Q: The target is the bacillithiol system redox-active protein YtxJ, from Bacteroidota: MSFFGKMFDKKADDKESLPHVFWNCLEEVSFDAIEKQSFEKPIVIFKHSTRCSISRFVWNRFQQDYDIPDEKAVVYYLDLLAYRSISNEIAEKFGVIHQSPQVIVLKEGKAVYNASHDAIEVEKLKFLL

The starting antibody Fv is: VH: DVQLQESGPSLVKPSQTLSLTCSVTGDKIRYVSWSWIRKFPGNRLEYMGFVNAAGNTYYNPSLKSRISITRDTSKNQYYLDLNSVTTEDTATYYCANRMLRYWGQGTLVTVSA VL: DIVLTQSPATLSVTPGNSVSLSCRASQSVGGGLHWYQQKSHESPRLLIKYATGRVSGIPSRFSGSGSGTDFTLSINSVETEDFGMYFCQQAYTRLFTFGGGTKLEIK

Predicted structure:
Amino acid sequence: MSFFGKMFDKKADDKESLPHVFWNCLEEVSFDAIEKQSFEKPIVIFKHSTRCSISRFVWNRFQQDYDIPDEKAVVYYLDLLAYRSISNEIAEKFGVIHQSPQVIVLKEGKAVYNASHDAIEVEKLKFLL
Amino acid sequence: DVQLQESGPSLVKPSQTLSLTCSVTGDKIRYVSWSWIRKFPGNRLEYMGFVNAAGNTYYNPSLKSRISITRDTSKNQYYLDLNSVTTEDTATYYCANRMLRYWGQGTLVTVSA
Amino acid sequence: DIVLTQSPATLSVTPGNSVSLSCRASQSVGGGLHWYQQKSHESPRLLIKYATGRVSGIPSRFSGSGSGTDFTLSINSVETEDFGMYFCQQAYTRLFTFGGGTKLEIK
């Protein structure tokens, strides 16, 4: 079943974004560092549009569901409204068409997975990590 | 599995520096943020501060001039220094990850003349 | 600082009965509220993340509710292993604060 109901139900569940304080801030590190890290441990990047109710819903569900052990992945958060240039650079460097919200998984310097909108699910990440 | 272990003195004299080590196994500390928390007699918990993956530190304002959190990624350890201690710093000290899901067992530090 | 006020300070209950523990924040923390259990001589154990998210391995008798400033931890059919301290913690700001705790004890 498609998750279209999330899109059309956005007014019914338009809650404030859950805090991102537990995730690394992508704007604090260089992409060269991210690329090097991805050879040691998978990288999960969540790009969030904080003023979009669909992005808030997807972010909040993702945070509620996230139970992947710290040793399995390094997690990065990007506020794509505040850091549009970094978001654009991700698309260019890793060859991933920009979407919002979007999760990207990096391994060995390459984007091996991405998902957007209602396709974003924590359980799908577990098979990659 | 990530495991954390506090180590350091159990007794510190007033005006000295309290120094603790957290040894982390099961993951490399360089990729995540790491916290120090303390629990006072009477069950009050205080978040003391953290060091993030970039090495930046963030401290509870009540401790700002007395606290230092550092790390040594080659030893996979991070540290707490709390200077100019008083008896009011007597507490059980915990290291933990940023989410506060993985905790050390805690170490009681008594500040006494 | 965001102050979290937990009530009651002590809650006496007969095993098998259900209880609710309250946490109120001095300002909105959205859904950024976590619940911990701490038994004697143990480290805190995370029970509920983000107000309502039961952590893997936590029994289904534990549930959380609320948002903004008023939060509740519910324990349906309390078991003897549930006695101990319960703390709420806000994760809305970068530097976390904790409530003063509720002691759950046998009646």

A: All structures and outcomes here come from prediction, with nothing measured in an assay.

Q: Numbering each chain sequentially, heavy-chain Arg30 forms a salt bridge with the target's Glu40, while Tyr31 hydrogen-bonds to Glu40 and Asn24 and packs on Gln37 and Val74. Could R30K with Y31R boost binding?

A: No, predicted binding falls sharply against the starting design, our reference. No reliable pose emerges. Lysine keeps the charge, so losing the ring is the likelier cause, though the swaps are not separated.

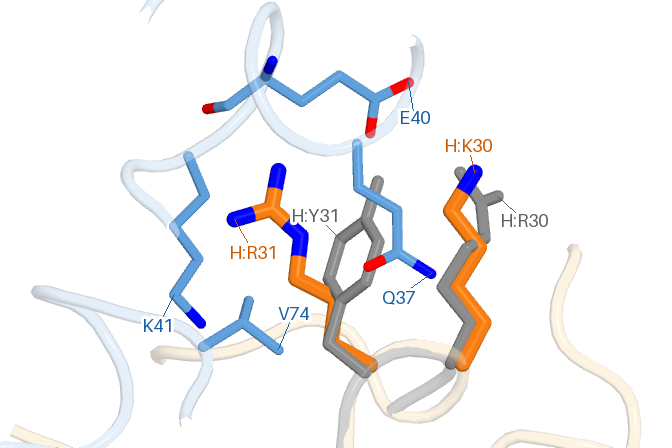
Heavy-chain R30K and Y31R, overlaid on the reference pose near Gln37, Glu40, Lys41 and Val74, with old side chains gray, new ones orange and target residues blue. Here and below, any dashes link polar atoms that lie close in one sampled model; the text goes by what most predictions agree on, which may be fewer bonds.

Q: Heavy-chain Asn52 hydrogen-bonds to the target's Glu28, and light-chain Ala91 rests against its Phe22. Do heavy-chain N52E and light-chain A91M enhance binding?

A: No, they are predicted to reduce it greatly, and the placement becomes uncertain. Glutamate may repel Glu28, and methionine may crowd Phe22.

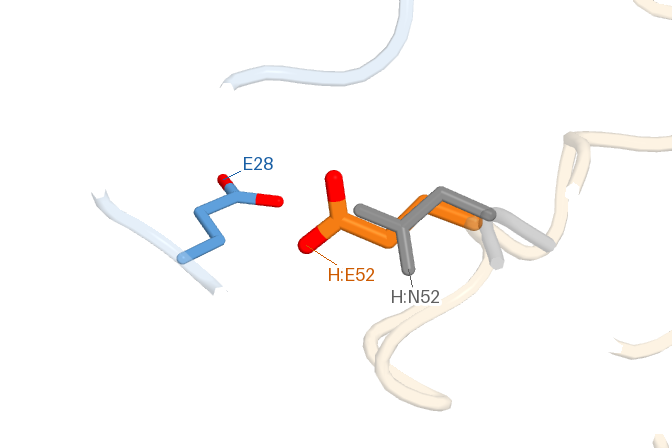
Heavy-chain N52E, overlaid on the reference pose beside Glu28.

Q: Heavy-chain Asn56 grazes the target's Glu28, and light-chain Thr52 hydrogen-bonds to Gln64. How should heavy-chain N56T with light-chain T52E rank?

A: Far below the reference in the predictions. Thr56 makes no consistent contact, and Glu52 only brushes Gln64. The lost hydrogen bond may matter, as may adding negative charge near an acidic surface.

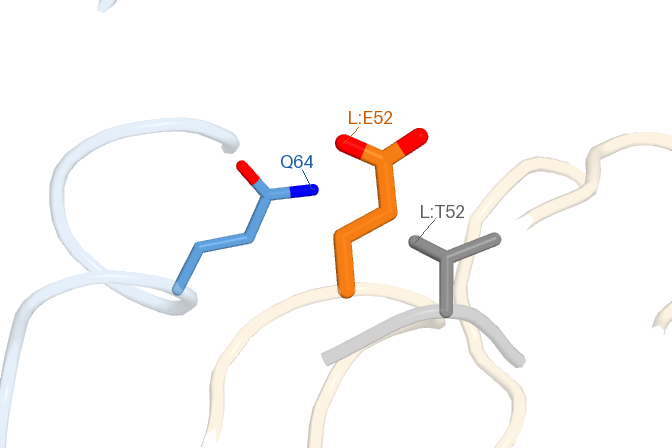
Light-chain T52E beside Gln64.

Q: Heavy-chain Tyr31 lies against the target's Gln37, Glu40 and Val74, while light-chain Ser28 skims Glu16. Could heavy-chain Y31E with light-chain S28P weaken the interaction?

A: Yes, it likely weakens it severely, leaving no dependable pose. Glutamate would trade a broad ring for a like charge beside Glu40, and proline could also distort CDR-L1.

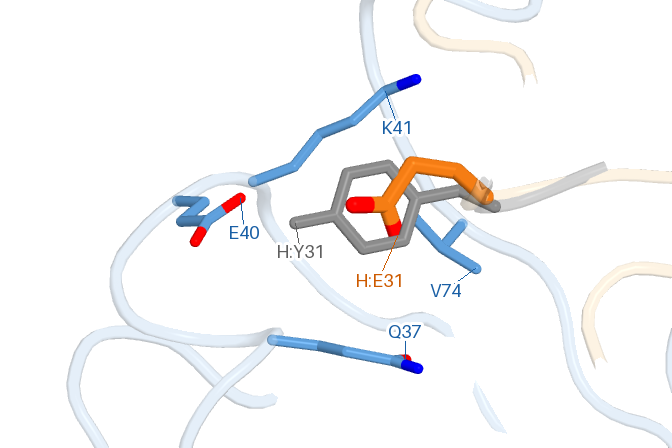
Heavy-chain Y31E, overlaid on the reference pose near Gln37, Glu40, Lys41 and Val74.

Q: Which way does affinity shift with heavy-chain Y31N, at that same ring, plus light-chain G31S, where glycine just reaches the target's Leu18?

A: Steeply downward in the model, without a trustworthy pose. Positive, negative and neutral replacements for Tyr31 have all fared badly, suggesting its packing matters, although each had a companion swap.

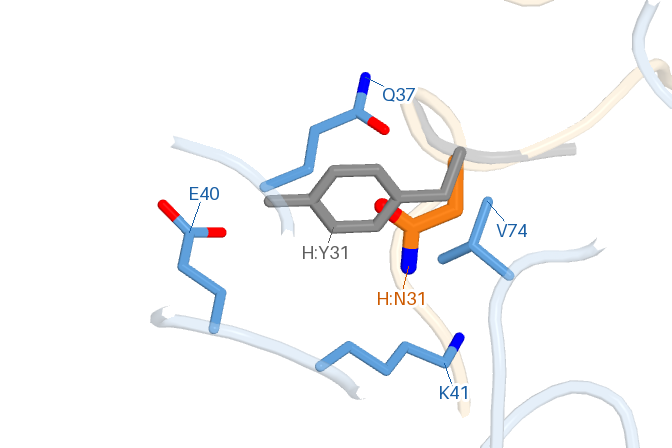
Heavy-chain Y31N, overlaid on the reference pose near Gln37, Glu40, Lys41 and Val74.

Q: Heavy-chain Ala53 lightly touches the target's Asn24, and Asn97 in CDR-H3 hydrogen-bonds to Asp70. Could A53L with N97K boost binding?

A: No, binding likely drops a long way, and the pose is unresolved. Lysine complements Asp70 in charge but may be too long for this spot. Leucine's share is unknown.

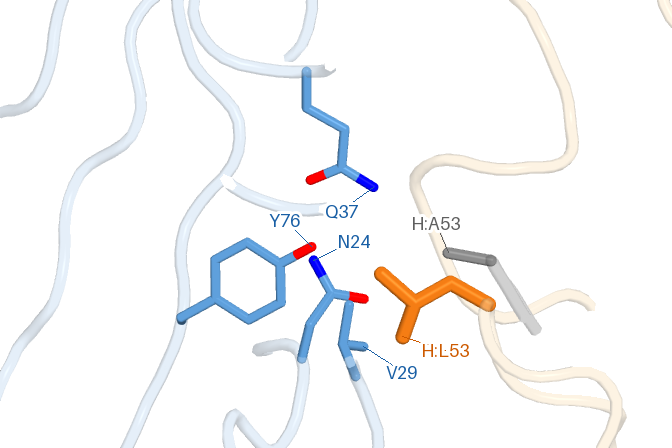
Heavy-chain A53L near Asn24, Val29, Gln37 and Tyr76.

Q: Light-chain Arg94 has only a glancing contact with the target's Val21, like heavy-chain Ala53 with Asn24. Do heavy-chain A53N and light-chain R94Y enhance binding?

A: No, predicted binding is reduced. Asn53 hydrogen-bonds to Asn24 and Tyr76, but Tyr94 finds no steady partner. Among other shifts, heavy-chain Lys28 loses its salt bridge with Glu40, which may offset the new bonds.

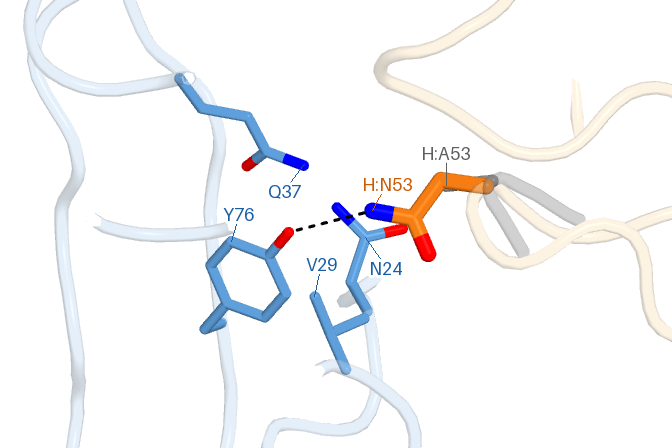
Heavy-chain A53N near Asn24, Val29, Gln37 and Tyr76.

Q: Heavy-chain Ser33 brushes the target's Asn24, and Asn97 bonds to Asp70. Where does S33Y with N97I rank?

A: Far below the reference, as computed, with no convincing pose. Isoleucine's side chain cannot hydrogen-bond to Asp70, and a rigid tyrosine may not fit at 33.

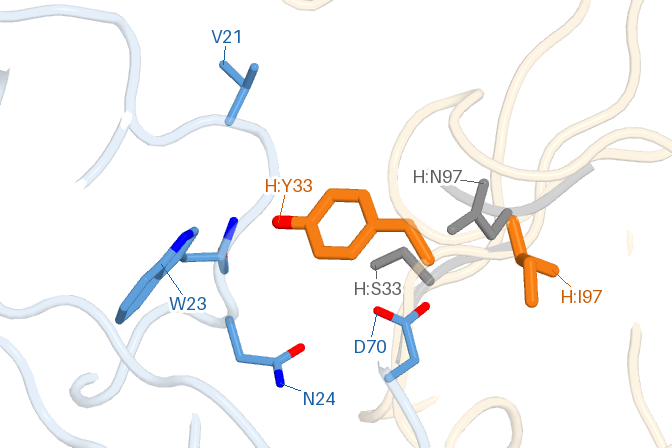
Heavy-chain S33Y and N97I, overlaid on the reference pose near Val21, Trp23, Asn24 and Asp70.

Q: Light-chain Lys49, in the framework, hydrogen-bonds to the target's backbone at Gln63 and Tyr66, and Tyr92 bonds to Glu16. Could K49Y with Y92R weaken the interaction?

A: Yes, a large weakening is expected, and the docking is uncertain. Tyrosine probably cannot replace an amine that serves two backbone carbonyls, though Arg92 may contribute too.

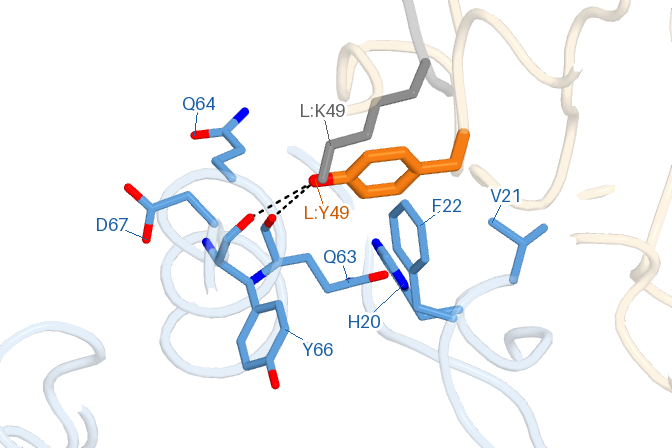
Light-chain K49Y near Phe22, Gln63, Gln64 and Tyr66.

Q: Heavy-chain Gly26 grazes the target's Glu71, while Asp27 packs on it and forms a salt bridge with Lys41. Which way do G26R and D27K move affinity?

A: Downward; predicted affinity plunges. The antibody adopts a different pose, with Lys27 meeting Phe22 and Asp70, and Arg26 lacking a stable contact. Reversing the charge opposite Lys41 plausibly upsets the original arrangement.

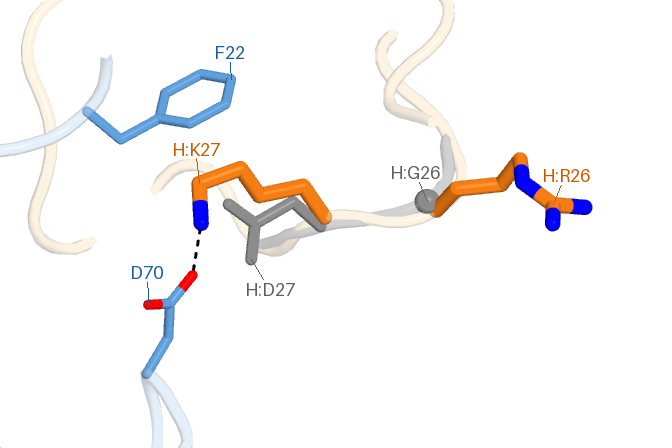
Heavy-chain G26R and D27K near Phe22 and Asp70, with the old binder overlaid on the new pose.

Q: Heavy-chain Met99 packs on the target's Phe22, and Ser33 just meets Asn24. Could S33Q with M99R boost binding?

A: Yes, it likely does, and this becomes the reference. Arg99 keeps the Phe22 contact, adds Tyr66 and forms a salt bridge with Asp70. Gln33 reaches the backbone of Trp23, and heavy-chain Tyr102 gains a hydrogen bond to Glu71. Both new side chains seem to benefit from combining reach with a polar tip.

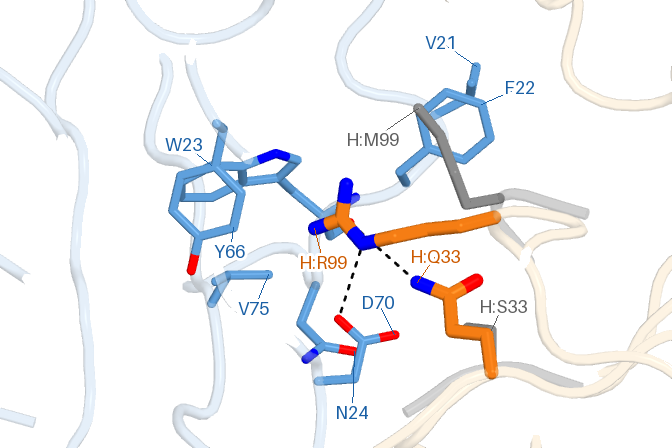
Heavy-chain S33Q and M99R near Phe22, Trp23, Asn24, Tyr66 and Asp70.

Q: Heavy-chain Val32 sits against the target's Asp70, and Ala53 scarcely touches Asn24. Does adding V32N and A53I enhance binding?

A: Yes, predicted binding improves, so both swaps join the reference. Asn32 keeps the packing and hydrogen-bonds to Asp70, probably suiting a carboxylate better than valine does. Ile53 packs on Asn24. The gain comes despite losing the bonds from Tyr31 to Asn24 and from Gln33 to Trp23, and neither swap can be credited alone.

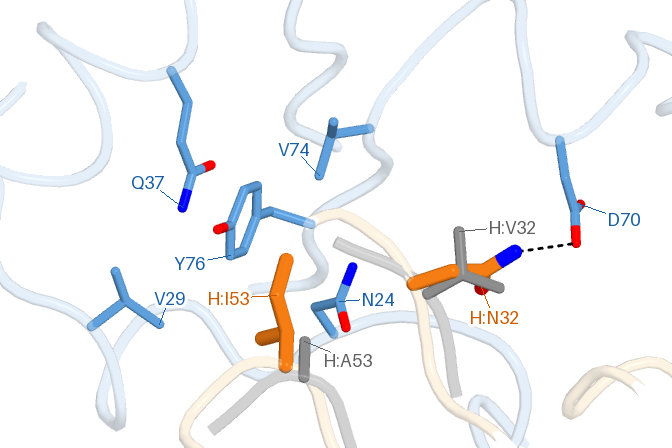
Heavy-chain V32N and A53I near Asn24, Asp70, Val74 and Tyr76.

Q: Light-chain Tyr50 covers the target's Leu18, Pro19, Phe22, Gln63 and Gln64, while Gly32 skims the first two. How does G32S with Y50L rank?

A: About level in the predictions, so the reference stays. Ser32 remains peripheral. Leu50 gives up Pro19 and Phe22 but keeps the rest, including a backbone hydrogen bond to Gln64. New bonds from heavy-chain Gln33 and Arg99 to the target's backbone may compensate.

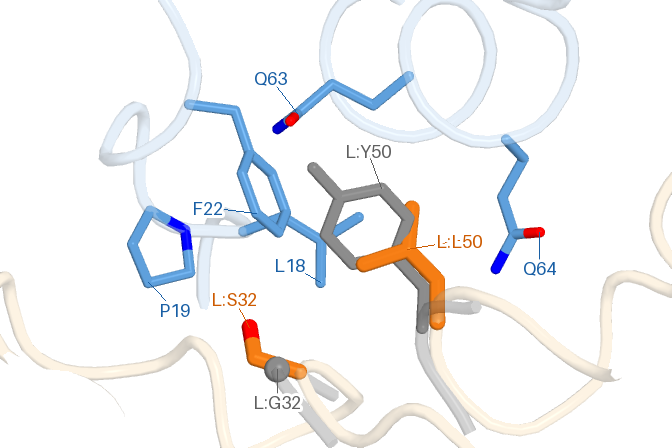
Light-chain G32S and Y50L near Leu18, Pro19, Phe22, Gln63 and Gln64.

Q: Heavy-chain Tyr31 now packs on the target's Gln37, Glu40, Lys41 and Val74, and light-chain Gly53 brushes Gln64. Could heavy-chain Y31A with light-chain G53P weaken the interaction?

A: Yes, it likely does. Ala31 makes only a backbone hydrogen bond with Lys41, and heavy-chain Asn32 loses its bond to Asp70. Pro53 packs on Gln64, but apparently cannot make up for the missing ring.

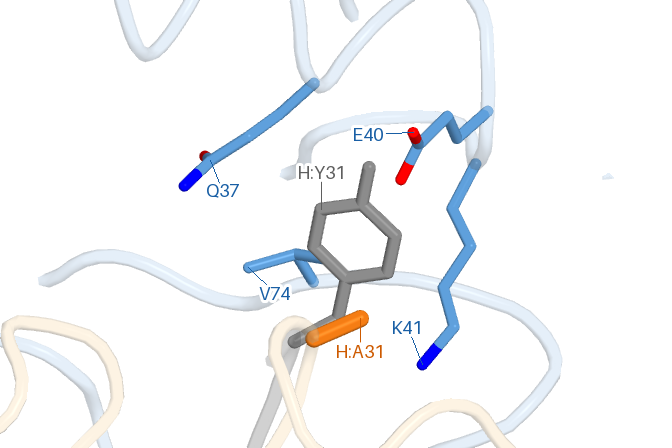
Heavy-chain Y31A near Gln37, Glu40, Lys41 and Val74.

Q: Heavy-chain Arg98 bonds to the target's Val21 backbone and packs on Phe22, while light-chain Tyr50 spans Leu18, Pro19, Phe22, Gln63 and Gln64. Which way do heavy-chain R98K and light-chain Y50R shift affinity?

A: Neither way; affinity is likely about unchanged, and the reference stands. Both leave Phe22, but Lys98 retains the Val21 bond and Arg50 hydrogen-bonds to Gln63, perhaps balancing the lost packing.

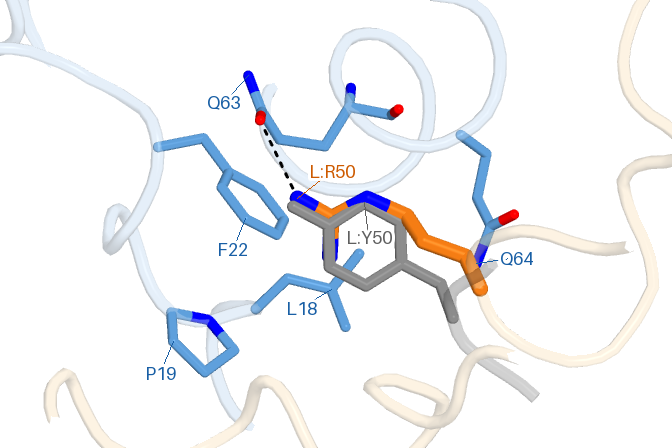
Light-chain Y50R near Leu18, Pro19, Phe22, Gln63 and Gln64.

Q: Which design is best overall?

A: The one carrying heavy-chain V32N, S33Q, A53I and M99R, predicted to bind far better than the start, with a confident interface: VH: DVQLQESGPSLVKPSQTLSLTCSVTGDKIRYNQWSWIRKFPGNRLEYMGFVNIAGNTYYNPSLKSRISITRDTSKNQYYLDLNSVTTEDTATYYCANRRLRYWGQGTLVTVSA VL: DIVLTQSPATLSVTPGNSVSLSCRASQSVGGGLHWYQQKSHESPRLLIKYATGRVSGIPSRFSGSGSGTDFTLSINSVETEDFGMYFCQQAYTRLFTFGGGTKLEIK

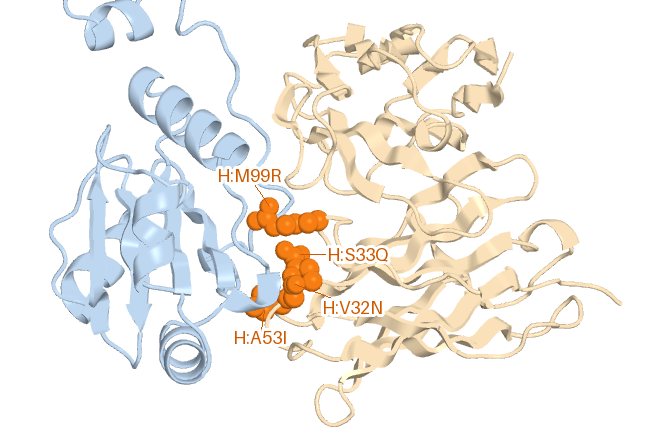
The final complex, with the target pale blue, the binder pale orange and changed side chains as orange spheres.

Q: What does this target want from a binder?

A: The predictions favor surrounding its Phe22 with heavy-chain Arg99 and light-chain His34, Ala91 and Phe96, and giving its Asp70 hydrogen-bond donors and positive charge through heavy-chain Asn32, Asn97 and Arg99. At its Asn24, the best design has a polar heavy-chain Gln33 and a branched Ile53.

Along its stretch from Gln37 to Lys41, they favor an aromatic heavy-chain Tyr31, acidic Asp27 and basic Lys28. Light-chain Lys49 supplies an amine to the target's backbone, while light-chain 50 and heavy-chain 98 allow some substitution.

Since every swap came paired, the cautions are inferences: avoid removing Tyr31 or Asn97, reversing the charge facing Lys41, or placing acids beside Glu28 and Glu40.